The target is an iron-sulfur cluster assembly accessory protein from Gemmatimonadota.

Target sequence: MSAEAFGQVEIRIEPGARDHIAEQGGVVTLRGSRRHGCCGGTAFVPVAEIGRPGKPEGYRALEVDGITVFLQADVETGAEPLVIGVDELWRWRRLRVEGTAIWM

Starting antibody Fv, numbered sequentially along each chain: VH: EVKLVESGGGLVAPGGSLKLSCAASGFTSSSFSASWVRQTPEKRLEWVAYINSDGSSTYYPDTVKGRFTISRDNAKNTLYLQMSSLKSEDTAIYYCIRHNTYEQYWGQGTTLTVSS VL: DVLMTQTPLSLPVSLGDQASISCRSSQTLDKENEPIQLEWYLQKPGQSPKLLIYRASTRYSGVPDRFSGSGSGTDFTLKISRVEAEDLGVYYCFQSQGGLFTFGGGTKLEIK

The two are predicted to dock like this:
């Protein structure tokens, strides 16, 4: 069993995030990030970063609303899509990801 | 050329209300966040309101929270500041600002005087 | 609230001098994995403020390279390597970390 896949990945991009990504070259990386959970465990949360991944071999490319999304190959969405949004504060912009995913 | 023009300043008694407008010309094609910043007679700069590009988030300092409301009409390229319960401390030049990661534009300011 | 304290309040110079302006925040502006949201503005007489430096050290478009910003934590500096007449006015630092944005009190750069 060389690849693990559950269901289909569904990704949506909010209009503000789509515009921000397009202005920055039209490419975004969507991956899991480690966080310390309660009780000493490590949890993964989805993170979106402008640009291509440093090691593209671990990612698959998708097209969403004219944006190229590099999705970490061992992540799948649950019943709801992953939604890429953007937080805006003064001149600062940060992509945010909402939704649940299964990291394999 | 992008230009921001504030209007609506004037003389108001304490406790009064006033609405400022900021019209953009030279139209930008990018989404911009917007702010109001005031400059007191002592030349201090104070941020008083912020609104994101689609109007879904606003922020205010405690000094004006509950008295000032920022809003925008993106179809008209216009920014507003509704001010109420005005105090003498609100006397200032009010600048509108539009900005994103790449660009920042300031208007020339409109003056509010709150005086008996 | 993050208090921004600038020194000096007034900085007399001769044209061609190097100038250095300090800004100190009441709490650290460092944020893990994010750029420092510290900006410098110049307000020339009769004009609105203009952005010079953002993210503590990045020059805004069109700003001459004689302007440089540096610093981290609570201590930030704006330097002008050779002051020109167009540089005279009031300089303000500004922080935009979180949902509360504050300016420093200003530093007037003026001729001796």

Every structure and every effect on binding described here is a computational prediction, not a measurement.

## Heavy Y59Q

Heavy Y59, in CDR-H2, packs against target L89. Incorporating Y59Q is predicted to leave affinity about the same, and the parent is retained. The glutamine makes no lasting contact with the target, which suggests that the tyrosine's packing contributes little.

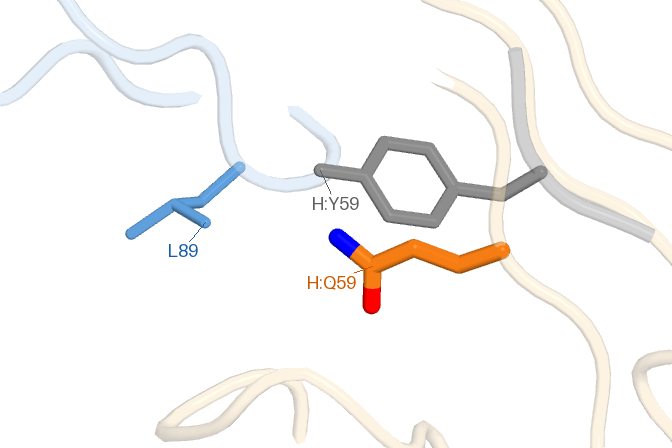
Heavy Y59Q beside target L89, with the old side chain in gray, the new one in orange and target residues in blue, as in all close-ups. Dashes in these pictures mark polar contacts in a single prediction; the text counts only contacts that most of the models share.

## Heavy S33F and S35N

Both mutations fall in CDR-H1, where heavy S33 hydrogen-bonds to target E88 and R93, and heavy S35 lies against target W90. For binding to the target, the pair is predicted to be detrimental and is discarded. The variant cannot be placed reliably on the target. Crowding by the larger side chains is plausible, but their effects cannot be separated.

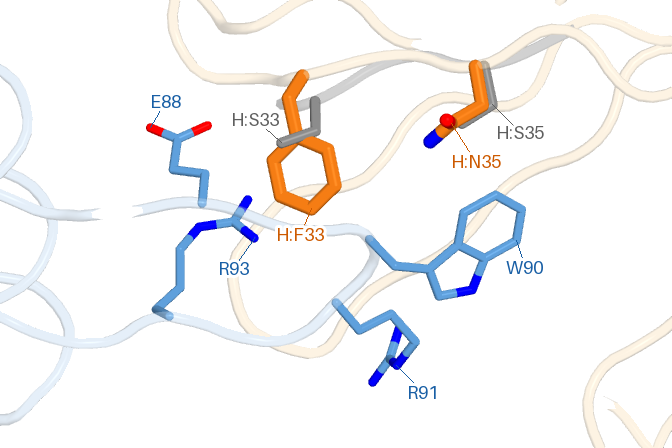
Heavy S33F and S35N, laid onto the parent's pose, with target E88, W90, R91 and R93.

## Heavy S33N

This variant replaces only heavy S33, the hydrogen-bond partner of target E88 and R93. For S33N, the model expects binding to fall, and the serine stays. Again no dependable pose emerges. Asparagine can also form hydrogen bonds, so polarity alone seems insufficient, and the small size of serine probably matters.

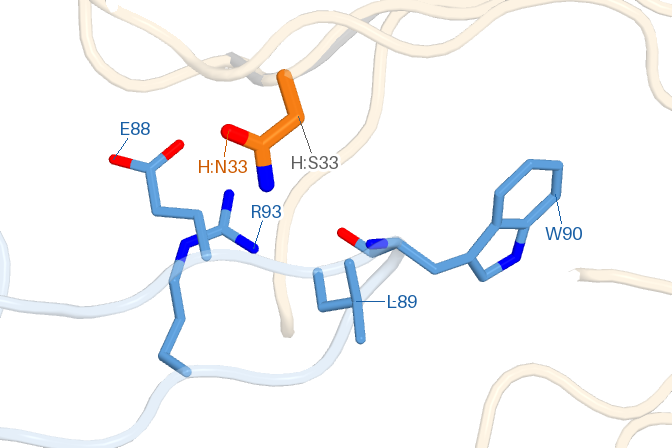
Heavy S33N, laid onto the parent's pose, with target E88, L89, W90 and R93.

## Heavy Q104E

Heavy Q104, in CDR-H3, only grazes target W90 and R91. Set against the parent, Q104E is predicted to perform better, and it becomes the new parent. The glutamate forms a salt bridge with target R91, which light E39 already engages. The likely benefit is added charge complementarity with almost no change in shape. Other contacts also adjust: heavy S31 now packs against target D19, while light E39 loses its hydrogen bond to target W90.

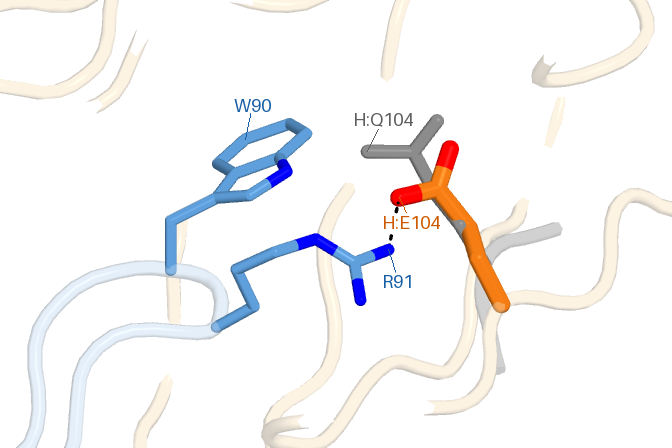
Heavy Q104E with target W90 and R91.

## Heavy S33L

In the new parent, heavy S33 still hydrogen-bonds to target E88 and R93. In the predictions, the S33L mutant looks like a large step backward, and it is dropped. Its position on the target is uncertain. Leucine both adds bulk and removes the hydroxyl, which probably makes it a poor neighbour for these charged residues.

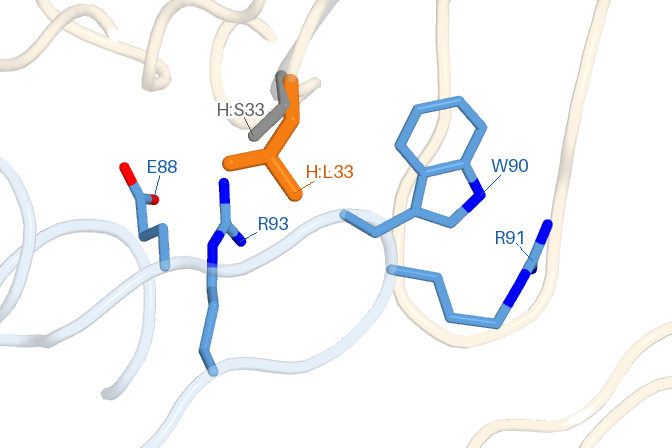
Heavy S33L with target E88, W90, R91 and R93.

## Light E39L

Light E39, in CDR-L1, forms a salt bridge with target R91. Incorporating E39L is predicted to reduce affinity sharply, so the glutamate is kept. No reliable complex is obtained. Leucine cannot offset the arginine's charge, and the result suggests that heavy E104 cannot fill this role alone.

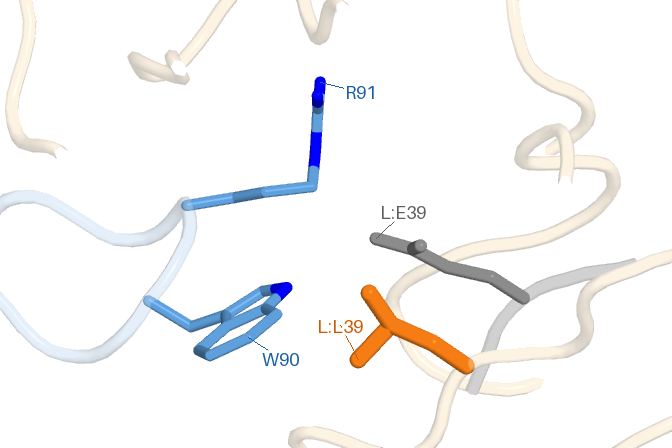
Light E39L with target W90 and R91.

## Light F94V

Light F94, in CDR-L3, packs against target W90. For binding to the target, F94V is predicted to be strongly detrimental, and the parent stands. The model finds no convincing binding mode. Valine is hydrophobic but much shorter, and it probably leaves a gap where the phenyl ring supported the tryptophan.

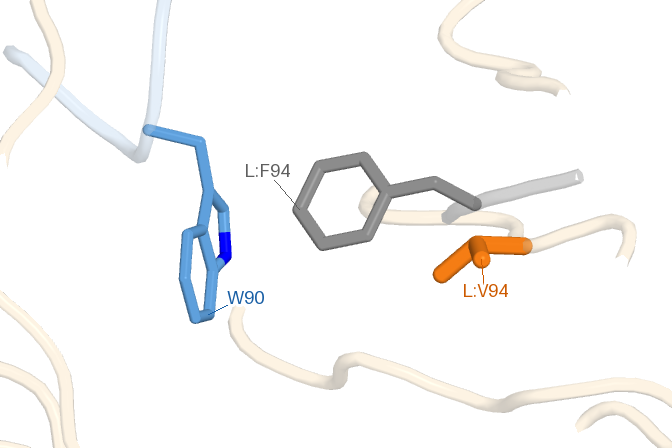
Light F94V with target W90.

## Heavy F32Q

Heavy F32, in CDR-H1, makes only marginal contact with target R93. For F32Q, the model expects binding to hold, and the mutation is not adopted. The glutamine is equally peripheral. Nearby, heavy S30 and S31 gain hydrogen bonds to target D19 and E23, respectively, without apparent net benefit.

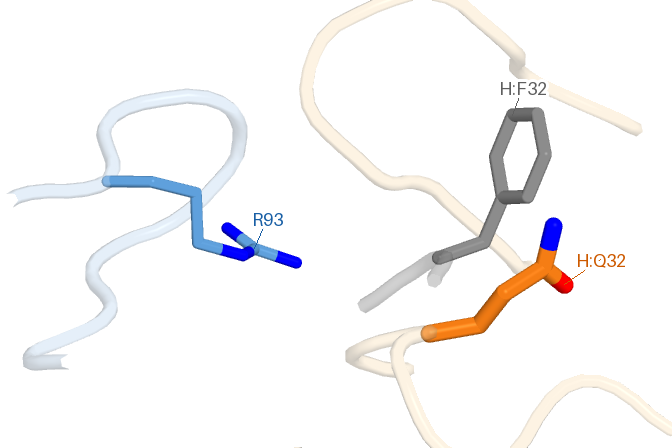
Heavy F32Q with target R93.

## Heavy N100K

Heavy N100, in CDR-H3, hydrogen-bonds to target R91 through its own backbone. Compared with the parent, N100K is predicted to bind better, and it is carried forward alongside Q104E. The lysine preserves the backbone bond and reaches E23 on the target's helix, packing against it and forming a salt bridge. A long, positive side chain thus appears to exploit an acidic residue that asparagine left unused. Among other adjustments, heavy E104 gains a hydrogen bond to target W90.

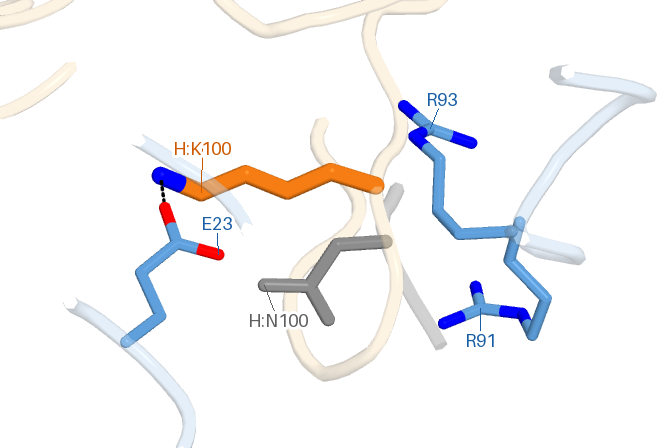
Heavy N100K with target E23, R91 and R93.

## Light F101Y

Light F101, in CDR-L3, packs against target L89 and W90. As modelled, the F101Y mutant looks like a step backward, and it is rejected. The tyrosine keeps the contact with W90 but loses that with L89. Its added hydroxyl may be difficult to accommodate beside these hydrophobic side chains.

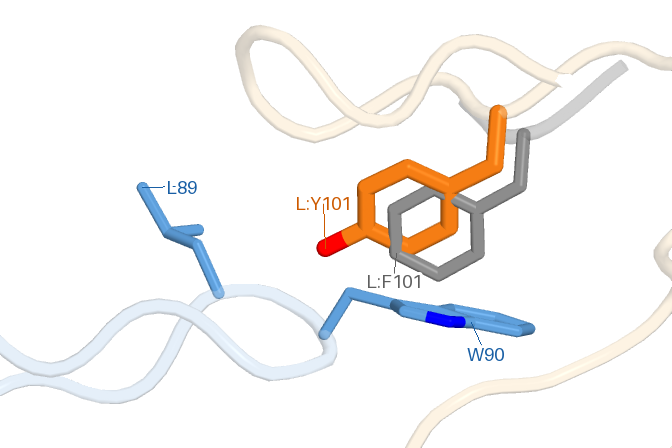
Light F101Y with target L89 and W90.

## Light N33D and E34Q

In CDR-L1, light N33 has no persistent target contact. Light E34 packs against and hydrogen-bonds to target W92, and forms a salt bridge with target R94. Incorporating N33D and E34Q is predicted to make little difference to affinity, and the parent is unchanged. The glutamine preserves the interactions with W92 but not the salt bridge, while the aspartate merely brushes R94. Either the bridge is dispensable or the relocated negative charge compensates for it.

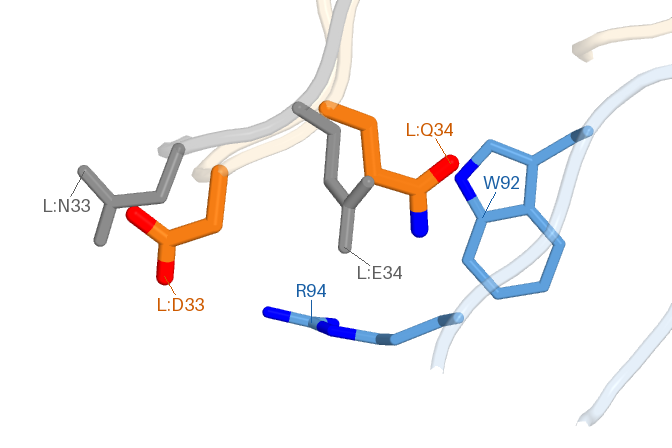
Light N33D and E34Q with target W92 and R94.

## Heavy F32Y

This mutation adds a hydroxyl to heavy F32, which lies just within reach of target R93. For binding to the target, F32Y is predicted to be neutral and is not retained. The tyrosine likewise makes little contact. Together with F32Q, this suggests that the interface depends little on this side chain.

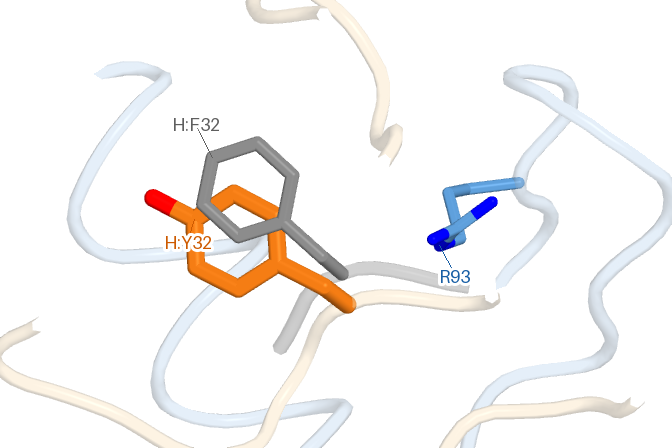
Heavy F32Y with target R93.

## Light E34Q

Here light E34, which contacts target W92 and pairs with target R94, is mutated alone. For E34Q, the model expects binding to stay about level, and the parent remains. The glutamine still packs against W92, but both the hydrogen bond and the salt bridge disappear. With no aspartate at light 33 to compensate, the pairing with R94 appears dispensable.

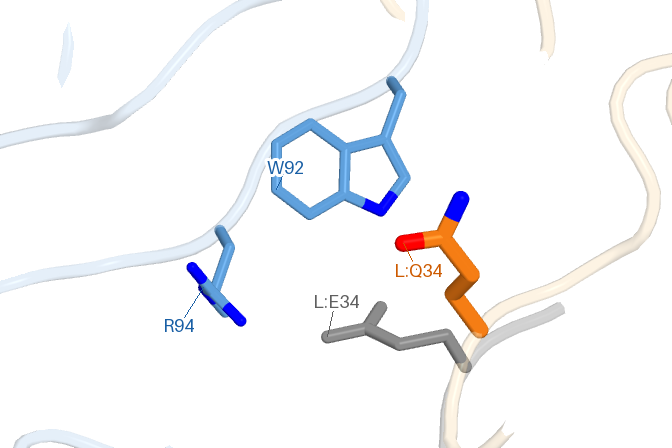
Light E34Q with target W92 and R94.

## Heavy S35E

Heavy S35 lies against target W90 at the end of CDR-H1. Relative to the parent, S35E is predicted to perform far worse, and it is discarded. No trustworthy pose is found. A larger, charged side chain probably cannot fit beside the tryptophan, a reading compatible with the earlier pair containing S35N.

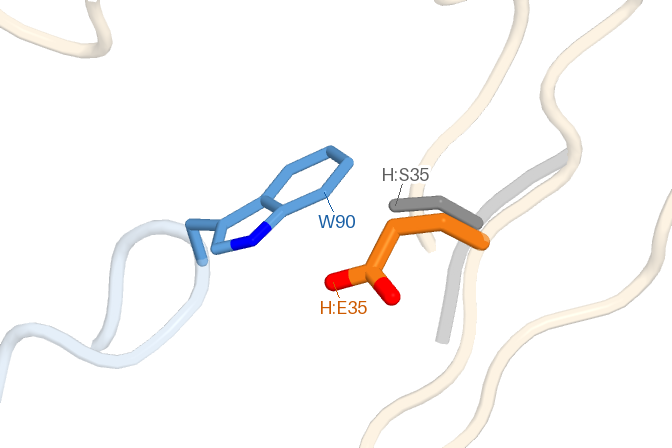
Heavy S35E, laid onto the parent's pose, with target W90.

## Heavy K100S

Heavy K100 packs against and forms a salt bridge with target E23, while its backbone bonds to target R91. The K100S mutant looks like a setback in the predictions, so the lysine stays. Serine retains the backbone bond but loses E23, and new hydrogen bonds from heavy S30 to target D19 and heavy T101 to target H20 do not make up the difference. Both serine and asparagine fare worse than lysine, supporting the inference that reach and positive charge matter here.

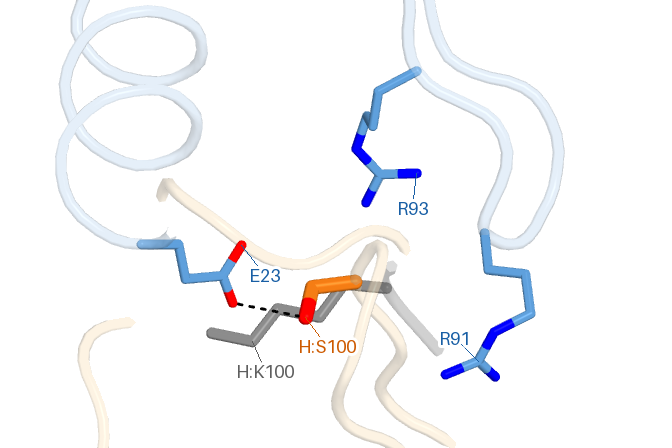
Heavy K100S with target E23, R91 and R93.

## Heavy S30N and H99N

Heavy S30, in CDR-H1, has no stable target contact. Heavy H99, in CDR-H3, packs against target W90, hydrogen-bonds to that residue's backbone, and uses its own backbone to bond to target R93. Incorporating S30N and H99N is predicted to boost affinity, and the double mutant becomes the parent.

Heavy N30 remains out of steady contact, while heavy N99 keeps the packing and the bond to R93 but loses the bond to W90. Elsewhere, heavy S33 regains hydrogen bonds to target E88 and R93, and light E39 replaces heavy E104 as a hydrogen-bond partner of target W90. The smaller residue at heavy 99 may let its neighbours settle, but neither mutation is tested alone, so neither can be credited.

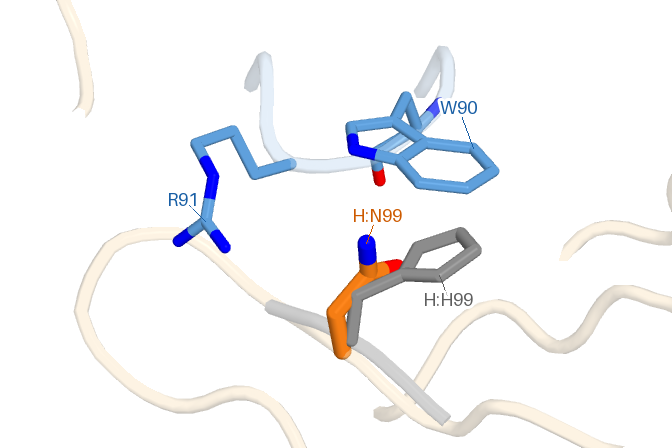
Heavy H99N with target W90 and R91.

## Heavy S33L in the updated parent

Heavy S33 now hydrogen-bonds to target E88, R93 and the backbone of W90. For binding to the target, S33L is predicted to be strongly detrimental in this background too, and it is rejected. This time a pose is obtained, in which leucine packs against target E88, L89 and W90 but forms none of the serine's bonds. Heavy Y50 also loses its packing against target W90, and heavy N52 its packing against target E88. Added hydrophobic contact apparently cannot replace a compact polar fit.

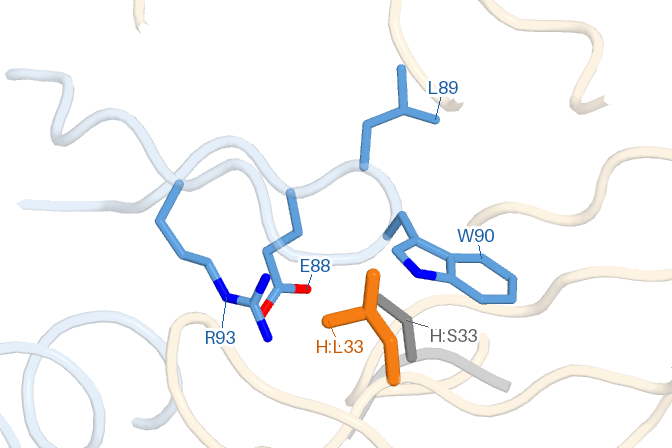
Heavy S33L with target E88, L89, W90 and R93.

## Heavy Y50A and light G98T

Heavy Y50, in CDR-H2, packs against target L89 and W90 and hydrogen-bonds to the W90 backbone. Light G98, in CDR-L3, lightly contacts target L89. For this pair, the model expects binding to fall steeply, and the parent is kept. The pose shifts, heavy A50 retains only the L89 contact, and light T98 skims target W92. Losing the tyrosine's support for W90 is a plausible cause, but the threonine may also contribute.

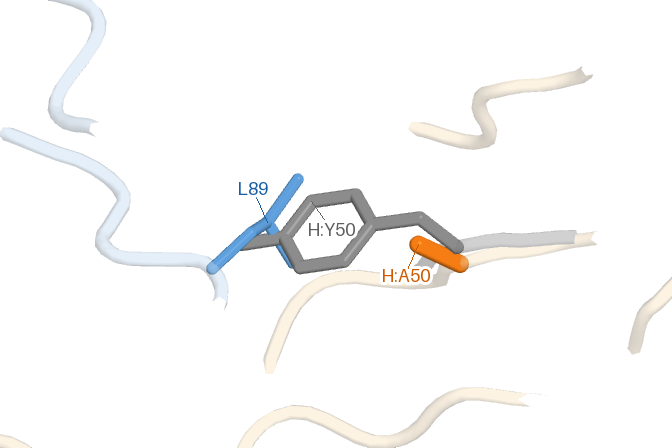
Heavy Y50A with target L89, with the parent laid onto the new pose.

## The best design and what the predictions favor

The best design carries heavy S30N, H99N, N100K and Q104E, with the light chain unchanged. It is predicted to bind far better than the starting antibody, although the modelled interface is only moderately certain.

Its sequence is: VH: EVKLVESGGGLVAPGGSLKLSCAASGFTSNSFSASWVRQTPEKRLEWVAYINSDGSSTYYPDTVKGRFTISRDNAKNTLYLQMSSLKSEDTAIYYCIRNKTYEEYWGQGTTLTVSS VL: DVLMTQTPLSLPVSLGDQASISCRSSQTLDKENEPIQLEWYLQKPGQSPKLLIYRASTRYSGVPDRFSGSGSGTDFTLKISRVEAEDLGVYYCFQSQGGLFTFGGGTKLEIK

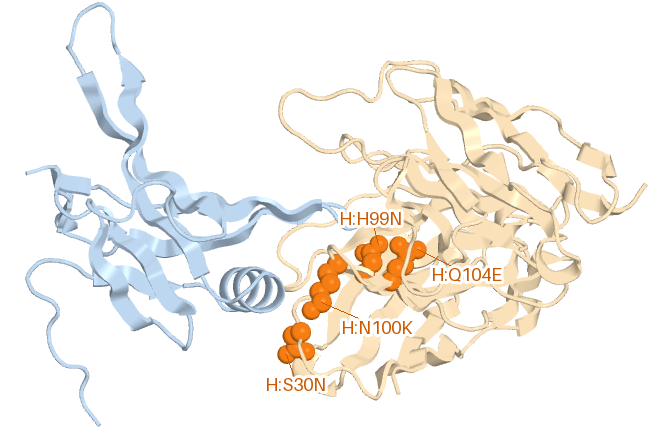
The whole final complex, with the target in pale blue, the binder in pale orange and the side chains that differ from the start as orange spheres.

The modelled interface centres on target W90 and R91, in a loop between strands. Around W90, the predictions favor phenylalanine at light 94 and 101, a small serine at heavy 35 and probably tyrosine at heavy 50. For R91 they favor glutamate at both light 39 and heavy 104. Serine at heavy 33 suits target E88, R93 and the W90 backbone, while lysine at heavy 100 extends the interface to target E23. Asparagines at heavy 30 and 99 are supported only as a pair.

Heavy 32, heavy 59 and light 34 tolerate the substitutions tried, so not every modelled contact is important. The predictions argue against enlarging heavy 33, placing a bulky acid at heavy 35, shrinking light 94, adding a hydroxyl at light 101, or removing the charges that face target R91 and E23.